Client: The target is the MIP18 family-like domain-containing protein from Chloroflexota, and the binder is a small helical protein. Everything said here about structure and binding comes from a structure prediction model; no assay has measured any of it.
Target sequence: MNKTTWKITETHPRLAQKVEDCLRKVMDPELGMNVIELGLIREVIIEGVQAHVTMIFTSPFCPYAPRLLAACRTQVEQTLTMPTRISVGKEVWDRTFMEEDDAADWGLY
Starting binder sequence: MTLRDIIRALDYFEDGDGSFAYIYAARAIRRLKRRDPNPRVDRAERLLSAAWRRAQALASGLDADELYELYKSERFREAVREFYRLLREELR

Folding the sequences together gives this model.
Amino acid sequence: MNKTTWKITETHPRLAQKVEDCLRKVMDPELGMNVIELGLIREVIIEGVQAHVTMIFTSPFCPYAPRLLAACRTQVEQTLTMPTRISVGKEVWDRTFMEEDDAADWGLY
Amino acid sequence: MTLRDIIRALDYFEDGDGSFAYIYAARAIRRLKRRDPNPRVDRAERLLSAAWRRAQALASGLDADELYELYKSERFREAVREFYRLLREELR
């Protein structure tokens, strides 16, 4: 299964929902879908007074990647009101990471 | 559309916007594999997969500022040039 459940969902389920809601506002300009719909947010952890987010992208060498990282960091930091680090994950994205099957007929994969 | 058409598009984008060339190549190779599978298309897909894994390895663990600096680095540019070089060789 290529879908993921964040650590924060287990430790702080109400905050996990708030993080999901705020990140749905961040759009991937390449595909016109938000980062949650695309399955780009692979992990969210609260460690002490700091949040850590792991994010990936839908293509190699994505030119928007630095801006998307910064936008997601800002959304999570504002939502959780705590310092947040965000970094690129190790996973290579695949269309099966996507939240909803309706996008499966995009002709991308 | 053929694999050679993909390379022609890559050459166009390399002069102007190489990042988008990768995106278009990836999509086109995968589409071609579904429609007209053959050993050359299979090799092109393996090259794309290898390039993607290398890009991911270079980027893994970086934050936004570090990733931006990676994109400006010779190491990143070399990885991009290597992928294009290998893909062009596949078409010879």

Client: The first step is S49R/S60A/Y68E. In the starting binder, S49 on helix 3 has no steady target contact, S60 in the next loop brushes target V88, G89 and K90, and Y68 on helix 4 packs against target P66. What does this do to the predicted strength of the complex?

Consultant: The model expects it to strengthen, so this becomes the running best. R49 now forms a salt bridge with target D94 and a side-chain H-bond to the backbone of target W93. A60 rests on K90, and E68 stays against P66. Opposite charges at R49 and D94 probably help, but the three mutations aren't separated.

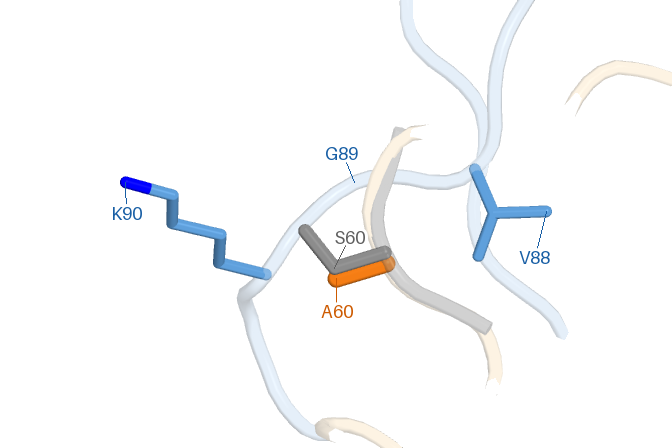
Close-up of S60A near target V88, G89 and K90, with the old side chain in gray, the new one in orange and the target's residues in blue. In every panel, a dashed line is a polar contact in that particular model; the text goes by what most predictions agree on, which may be fewer bonds.

Client: Next is R31Y/Q56I. Binder R31 on helix 2 only grazes target Y109. Q56 on helix 3 H-bonds to the backbone of target G89 and lies against K90, E91 and V92. How does the variant bind compared with the running best?

Consultant: Just as tightly, by prediction, so the running best stays. Y31 merely grazes target G107. I56 keeps K90 and V92 but can't replace the side-chain H-bond. New contacts from binder I23, L48 and A55 to target P63 or P60 may make up for that.

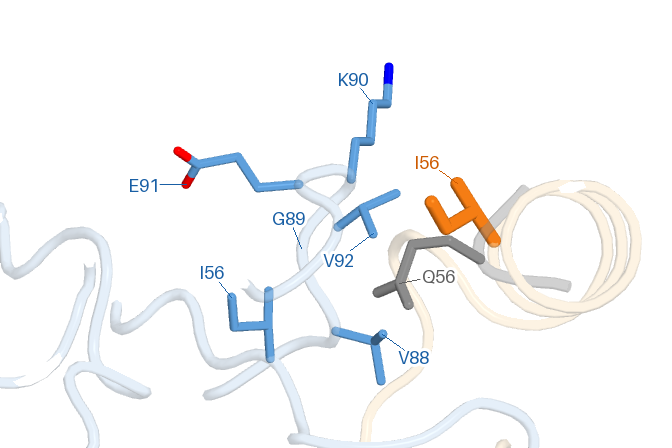
Close-up of Q56I among target I56, V88, G89, K90, E91 and V92.

Client: Then F20Y/E68P/Y71K. F20 on helix 2 sits on target P63, and E68 on P66. Y71, also on helix 4, packs against target F61, C62 and P66 and H-bonds to the backbone of C62. Is this a better binder than the running best?

Consultant: No, it's predicted to be a much poorer one, and it is dropped. The model no longer places the binder confidently, so there are no new contacts to read. Proline tends to disrupt a helix, which makes E68P a plausible culprit, though the other two mutations can't be cleared.

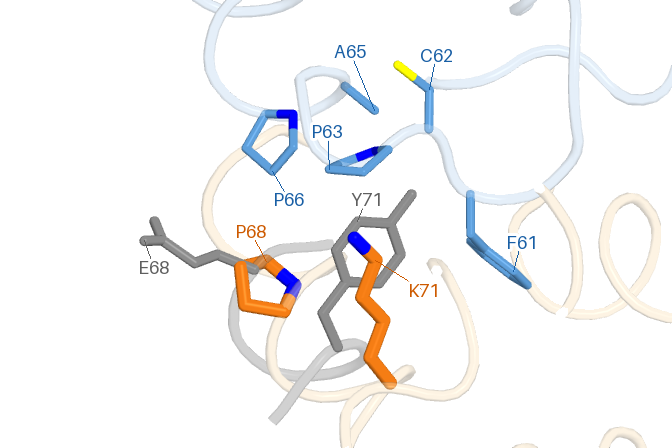
Close-up of Y71K and E68P with target F61, C62, P63, A65 and P66.

Client: R34E/Y71V tries position 71 again. R34 on helix 2 has no steady target contact in the running best, while Y71 has the contacts just described. How does the variant compare in its affinity for the target?

Consultant: It matches the running best closely in the prediction, and isn't carried forward. E34 also lacks a steady contact, and V71 only grazes target P66, without the H-bond. Binder S19, Y22 and A55 pick up contacts with target C62, S59 and P60 respectively, which may offset what the smaller V71 gives up.

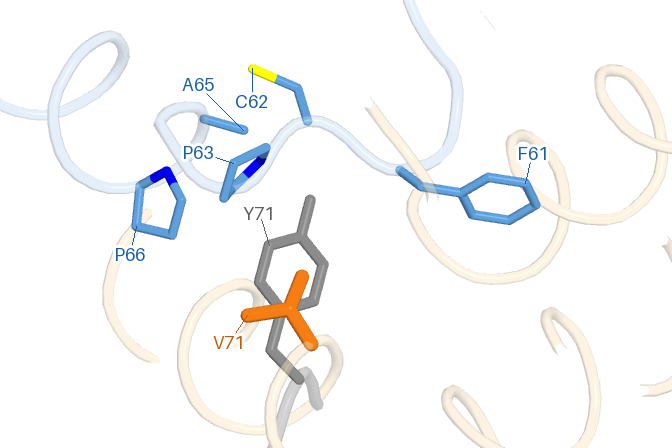
Close-up of Y71V with target F61, C62, P63, A65 and P66.

Client: What does R49Q/A55R/L67A do to the predicted strength? R49 holds target D94 and the backbone of W93, A55 on helix 3 packs on target F61, and L67 on helix 4 packs on A65 and P66.

Consultant: It weakens it severely, and the running best stands. The model finds no reliable placement for this variant. A55R puts a long, charged side chain where a small one had faced an aromatic ring, a likely problem, but the loss of R49 and the trimming of L67 could matter as well.

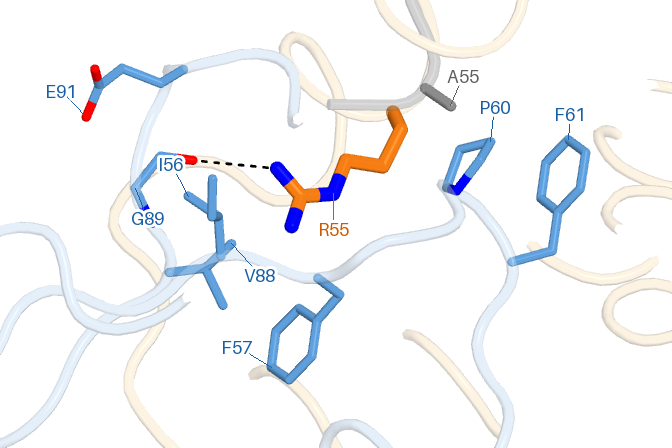
Close-up of A55R with target I56, F57, P60, F61, V88, G89 and E91.

Client: Now W52E/A79V. W52 on helix 3 spreads over target T58, S59, P60, V92 and W93, whereas A79 on helix 5 has no steady contact. How does this variant bind compared with the running best?

Consultant: More tightly, the model predicts, and it becomes the running best. E52 keeps only P60, while V79 now packs on target F61. Valine adds greasy surface beside that ring, which may help. The contacts don't explain why giving up so much of the tryptophan's footprint costs nothing overall.

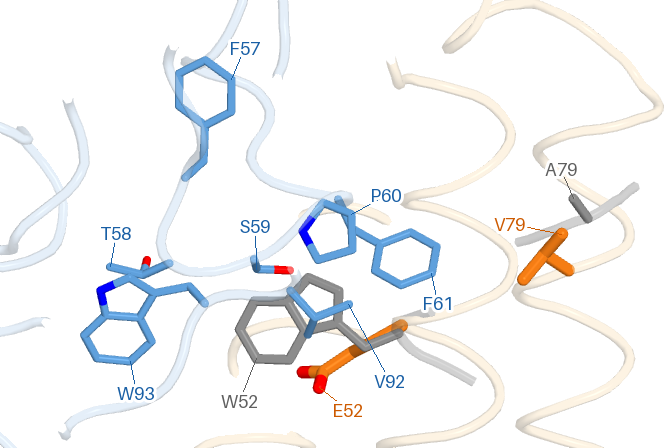
Close-up of W52E and A79V with target F57, T58, S59, P60, F61, V92 and W93.

Client: My supervisor wants S19Y/Y22K/Q56Y checked: is it a better binder than the running best? S19 on helix 2 packs on target P63 and Y22 on F61. Q56 touches P60, E91 and V92 and H-bonds to the backbone of G89.

Consultant: No, the prediction makes it a poorer binder, so it is set aside. Y19 just brushes F61, and K22 has no steady contact. Y56 H-bonds to the backbone of target F57 instead and keeps P60 and V92. Swapping an aromatic residue for a charged one at 22 probably hurts beside F61, though all three changed together.

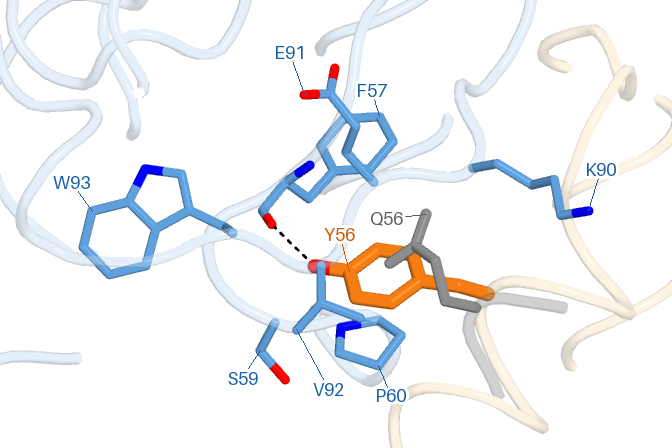
Close-up of Q56Y with target F57, S59, P60, K90, E91, V92 and W93.

Client: How does E52S/R53Y/A59F compare with the running best in affinity? All three lie on helix 3: E52 packs on target P60, R53 grazes V92, and A59 grazes V88.

Consultant: It is predicted to fall short, and the running best is kept. S52 and Y53 both pack on V92, and F59 reaches P60 and V88. Elsewhere, binder F20 loses target Y64, and Y71 loses an H-bond to the backbone of P60. The contacts give no clear reason, since the mutated positions mostly gain.

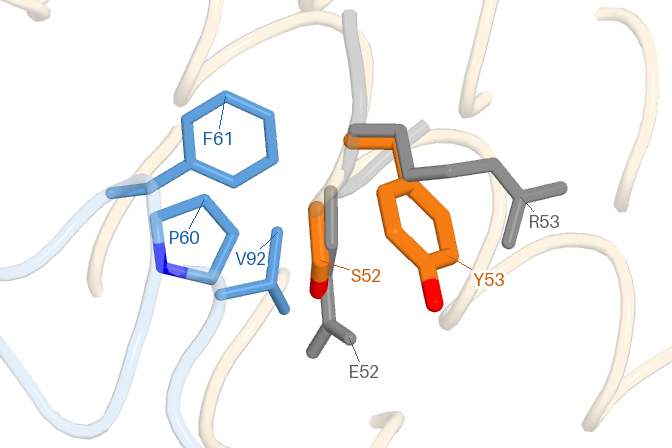
Close-up of E52S and R53Y with target P60, F61 and V92.

Client: E52D/L62R/D63S comes next. E52 packs on target P60, L62 in the loop before helix 4 shares a backbone-to-backbone H-bond with V88, and D63 brushes L69 and I86. What does this do to the strength of the complex?

Consultant: Nothing notable is predicted, and the running best doesn't change. D52 still packs on P60, R62 keeps its bond to V88, and S63 brushes the same two residues. The bond at 62 comes from the binder's backbone, which likely explains why it survives a change of side chain.

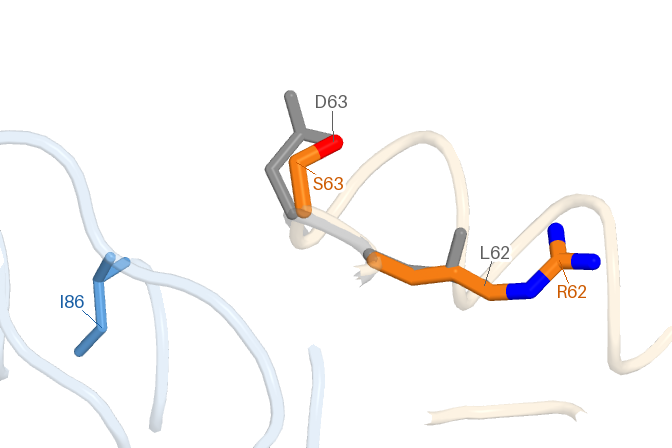
Close-up of L62R and D63S beside target I86.

Client: Describe how Y22F/A64V/V80M binds compared with the running best. Y22 on helix 2 and V80 on helix 5 both pack on target F61, and A64 on helix 4 packs on P66 and L69.

Consultant: It is predicted to bind more tightly, and becomes the running best. F22 and M80 stay on F61, and V64 keeps its two contacts and adds A70. Binder S19 also gains F61, and L67 gains V88. The larger greasy side chain at 64 may cover more of the target, but the gain belongs to the set.

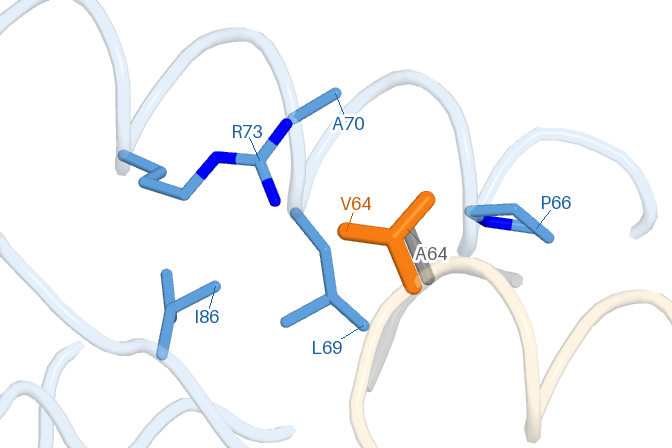
Close-up of A64V with target P66, L69, A70, R73 and I86.

Client: Is S19G/A59I/M80F a better binder than the running best? S19 packs on target F61 and P63 and H-bonds to the backbone of F61. A59 only grazes V88, and M80 packs on F61.

Consultant: Yes, by prediction it's the better binder, and it replaces the running best. G19 and F80 now barely meet their old partners, but I59 packs on target F57, P60 and V88. That added greasy contact is a likely contributor. Binder A51 also gains F61, and Q56 an H-bond to the backbone of E91.

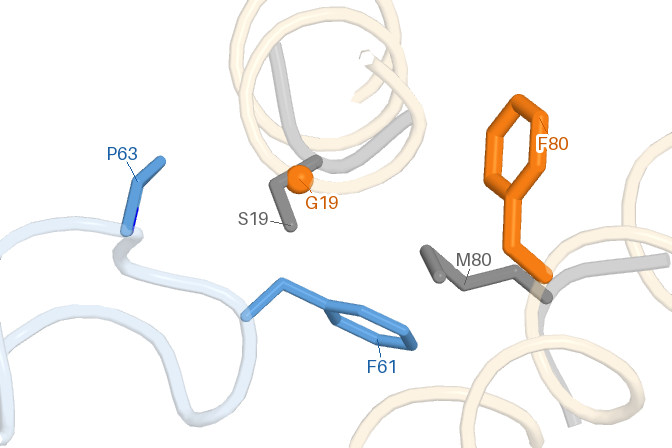
Close-up of S19G and M80F with target F61 and P63.

Client: How does F20I/R27Y/A51L compare in affinity? F20 packs on target P63 and Y64, R27 on the same helix forms a salt bridge with E30, and A51 on helix 3 packs on F61.

Consultant: The model has it falling short of the running best, which stays. I20 keeps P63 but not Y64, Y27 packs on target L108 instead, and L51 has no steady contact. Tyrosine carries no positive charge to pair with E30, a probable part of the loss.

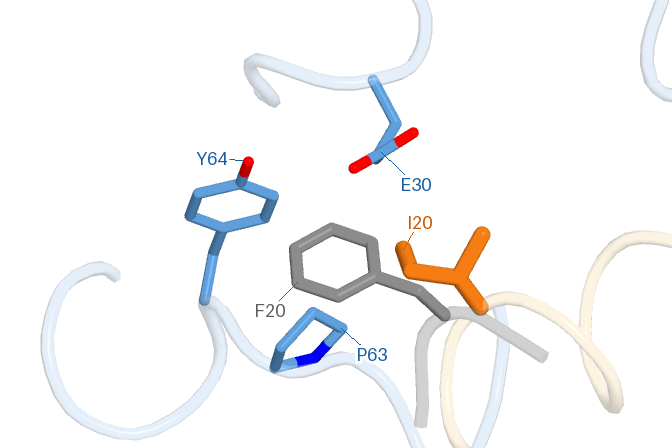
Close-up of F20I with target E30, P63 and Y64.

Client: What does F20R/L70A/F76M do to the predicted strength? F20 has the contacts just given, L70 on helix 4 has no steady one, and F76 on helix 5 packs on target F61.

Consultant: Nothing notable, and it isn't carried forward. R20 only brushes P63 and Y64, A70 remains without a steady contact, and M76 stays on F61. Methionine is also greasy, which may be why it serves there. Binder A51 loses F61 and Q56 loses its bond to E91, while I23, E52 and L67 gain F61, V92 and V88.

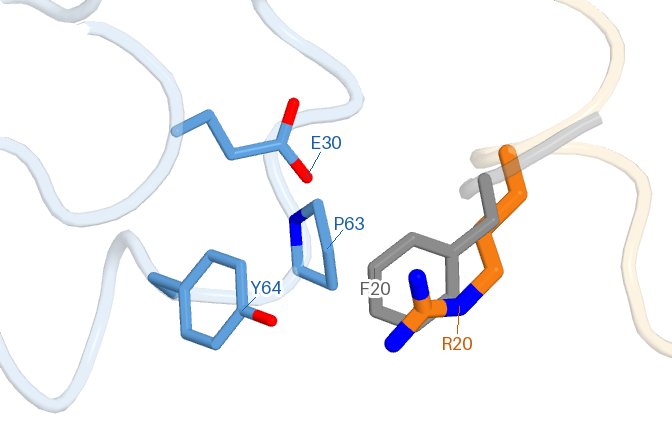
Close-up of F20R with target E30, P63 and Y64.

Client: How does A60M/L62F/D63Y bind compared with the running best? All three are in the loop before helix 4: A60 packs on target K90, L62 has its backbone bond with V88, and D63 brushes L69 and I86.

Consultant: Far more weakly, according to the model, which can't settle on a pose. The running best stays. Three bulkier side chains in one short loop may crowd it against the target, though nothing here shows which matters most.

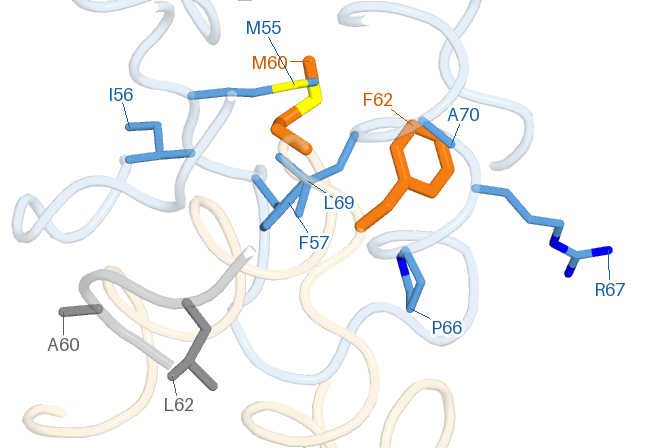
Close-up of L62F and A60M, laid onto the earlier design's pose, with target M55, I56, F57, P66, R67, L69 and A70.

Client: Is V64I/E68D/Y71R the better binder? All are on helix 4. V64 packs on target L69 and A70, and E68 on P66. Y71 packs on C62, A65 and P66 and H-bonds to the backbone of P60 and C62.

Consultant: No, they're predicted to be on par, so the running best is unchanged. I64 adds R73 and I86, and D68 keeps P66. R71 packs on F61 and P66 and H-bonds to the backbone of P60, F61 and C62. Arginine's polar end can still make such bonds, which may be why the swap is tolerated.

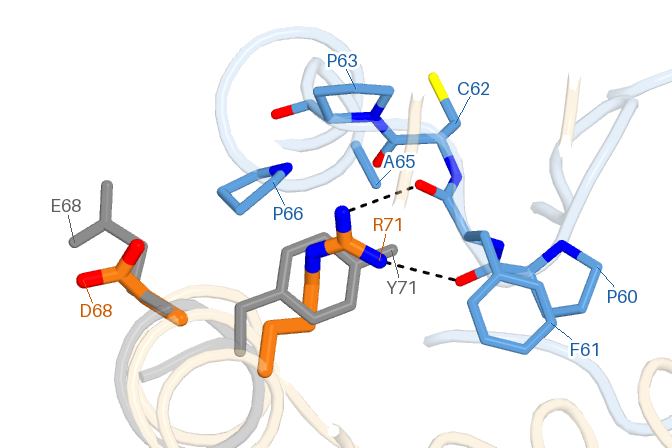
Close-up of Y71R and E68D with target P60, F61, C62, P63, A65 and P66.

Client: How does E52V/D63W/L67F compare in affinity? E52 packs on target P60, D63 brushes L69 and I86, and L67 packs on F57, A65 and P66.

Consultant: It is predicted to fall short, and is dropped. Yet V52 adds V92, W63 packs on target H52, R85, I86 and S87, and F67 keeps its contacts and adds L69 and V88. The contacts don't explain the loss; a longer list evidently doesn't guarantee a stronger prediction.

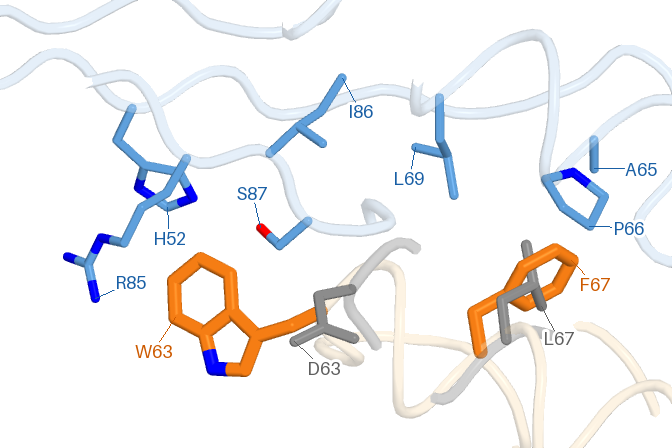
Close-up of L67F and D63W with target H52, A65, P66, L69, R85, I86 and S87.

Client: What does I23V/F76Y do to the strength of the complex? I23 on helix 2 packs on target S59 and C62, and F76 packs on F61.

Consultant: It weakens it, the model predicts, and the running best holds. V23 brushes five target residues without settling on any, while Y76 stays on F61. Valine is smaller than isoleucine, so a looser fit at 23 is a reasonable guess, but F76Y isn't excluded.

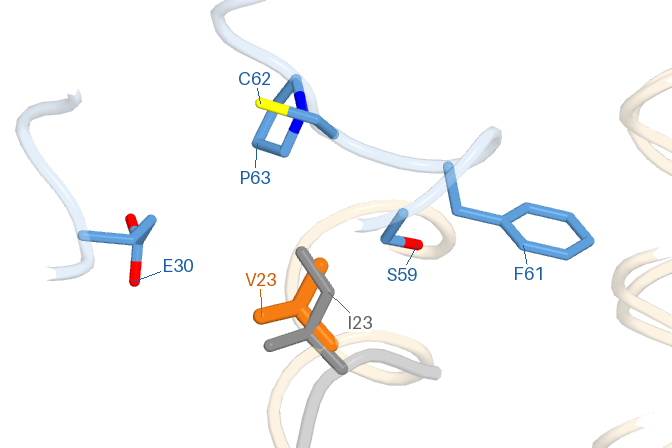
Close-up of I23V with target E30, S59, F61, C62 and P63.

Client: How does R34N/A55N/L67R bind compared with the running best? R34 now H-bonds to the backbone of target Y109, A55 packs on P60 and F61, and L67 packs on F57, A65 and P66.

Consultant: Much more weakly, by prediction, with no trustworthy pose, so it goes no further. L67R places a charge among largely greasy target residues, a likely fault, but A55N and R34N changed with it.

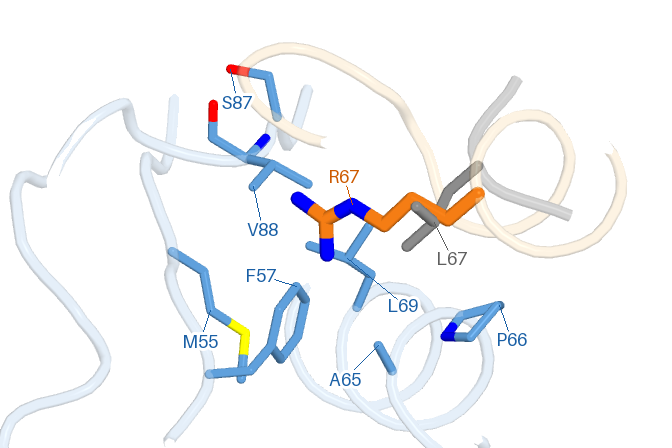
Close-up of L67R, laid onto the earlier design's pose, with target M55, F57, A65, P66, L69, S87 and V88.

Client: And R34F/E52F/A60V: is it a better binder? R34 has its H-bond to the Y109 backbone, E52 packs on target P60, and A60 on K90.

Consultant: No, it's predicted to be a poorer binder, and the running best stands. F34 has no steady contact, F52 packs on S59, P60 and V92, and V60 stays on K90. Binder Q56 also loses its bond to the G89 backbone. Phenylalanine's side chain can't H-bond as arginine's does, which may be part of the cost.

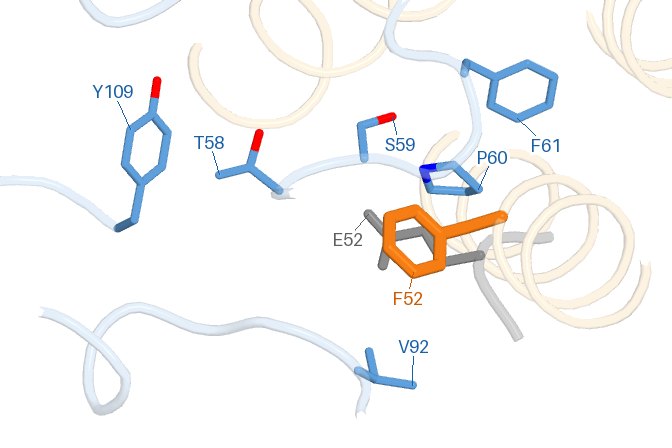
Close-up of E52F with target T58, S59, P60, F61, V92 and Y109.

Client: Which design is the overall best?

Consultant: The one set by S19G/A59I/M80F, which also carries the two earlier improvements and the first step. It is predicted to bind far better than the starting binder.
Final binder sequence: MTLRDIIRALDYFEDGDGGFAFIYAARAIRRLKRRDPNPRVDRAERLLRAAERRAQALIAGLDVDELEELYKSERFREVFREFYRLLREELR

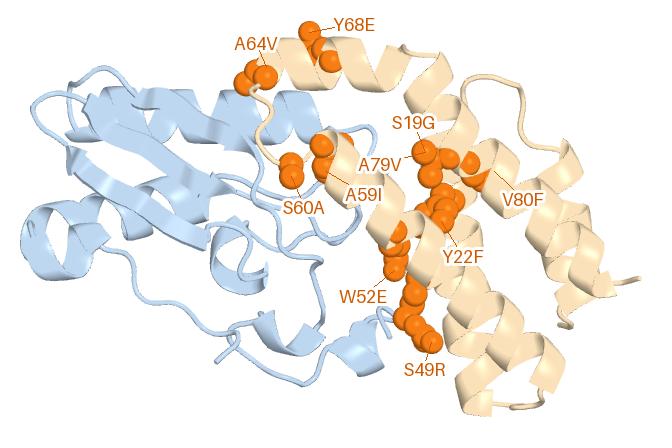
The whole final complex, with the target in pale blue, the binder in pale orange and the side chains that differ from the start as orange spheres.

Client: What does this target want from a binder?

Consultant: The predictions favor a greasy surface around target F61 and its neighboring prolines. Binder F22, F76 and V79 pack on F61, with small A51 and A55 fitting close by. Both sets that enlarged A55 or made it polar lost badly, though L67 changed each time. Methionine is tolerated at 76.

Further along, I59, V64 and L67 cover target F57, P66, L69 and neighbors. Isoleucine also serves at 64, while every set that altered L67 did worse. I23 looks worth keeping.

Polar side chains suit the rim: R27 for target E30, R34 for the Y109 backbone, and Q56 for the G89 and E91 backbone. None is proven essential; Q56I and an early R34E both came in sets that held level. At 52, glutamate or aspartate on P60 does well, while serine, valine and phenylalanine appear only in weaker sets. Position 71 accepts tyrosine, valine or arginine.

In the loop, the predictions favor a small A60 and the backbone bond from 62 to V88. Avoid bulk at 60 and 63, proline at 68, and charge at 22, 55 or 67. Since most of these changes were made in company, they are cautions rather than rules.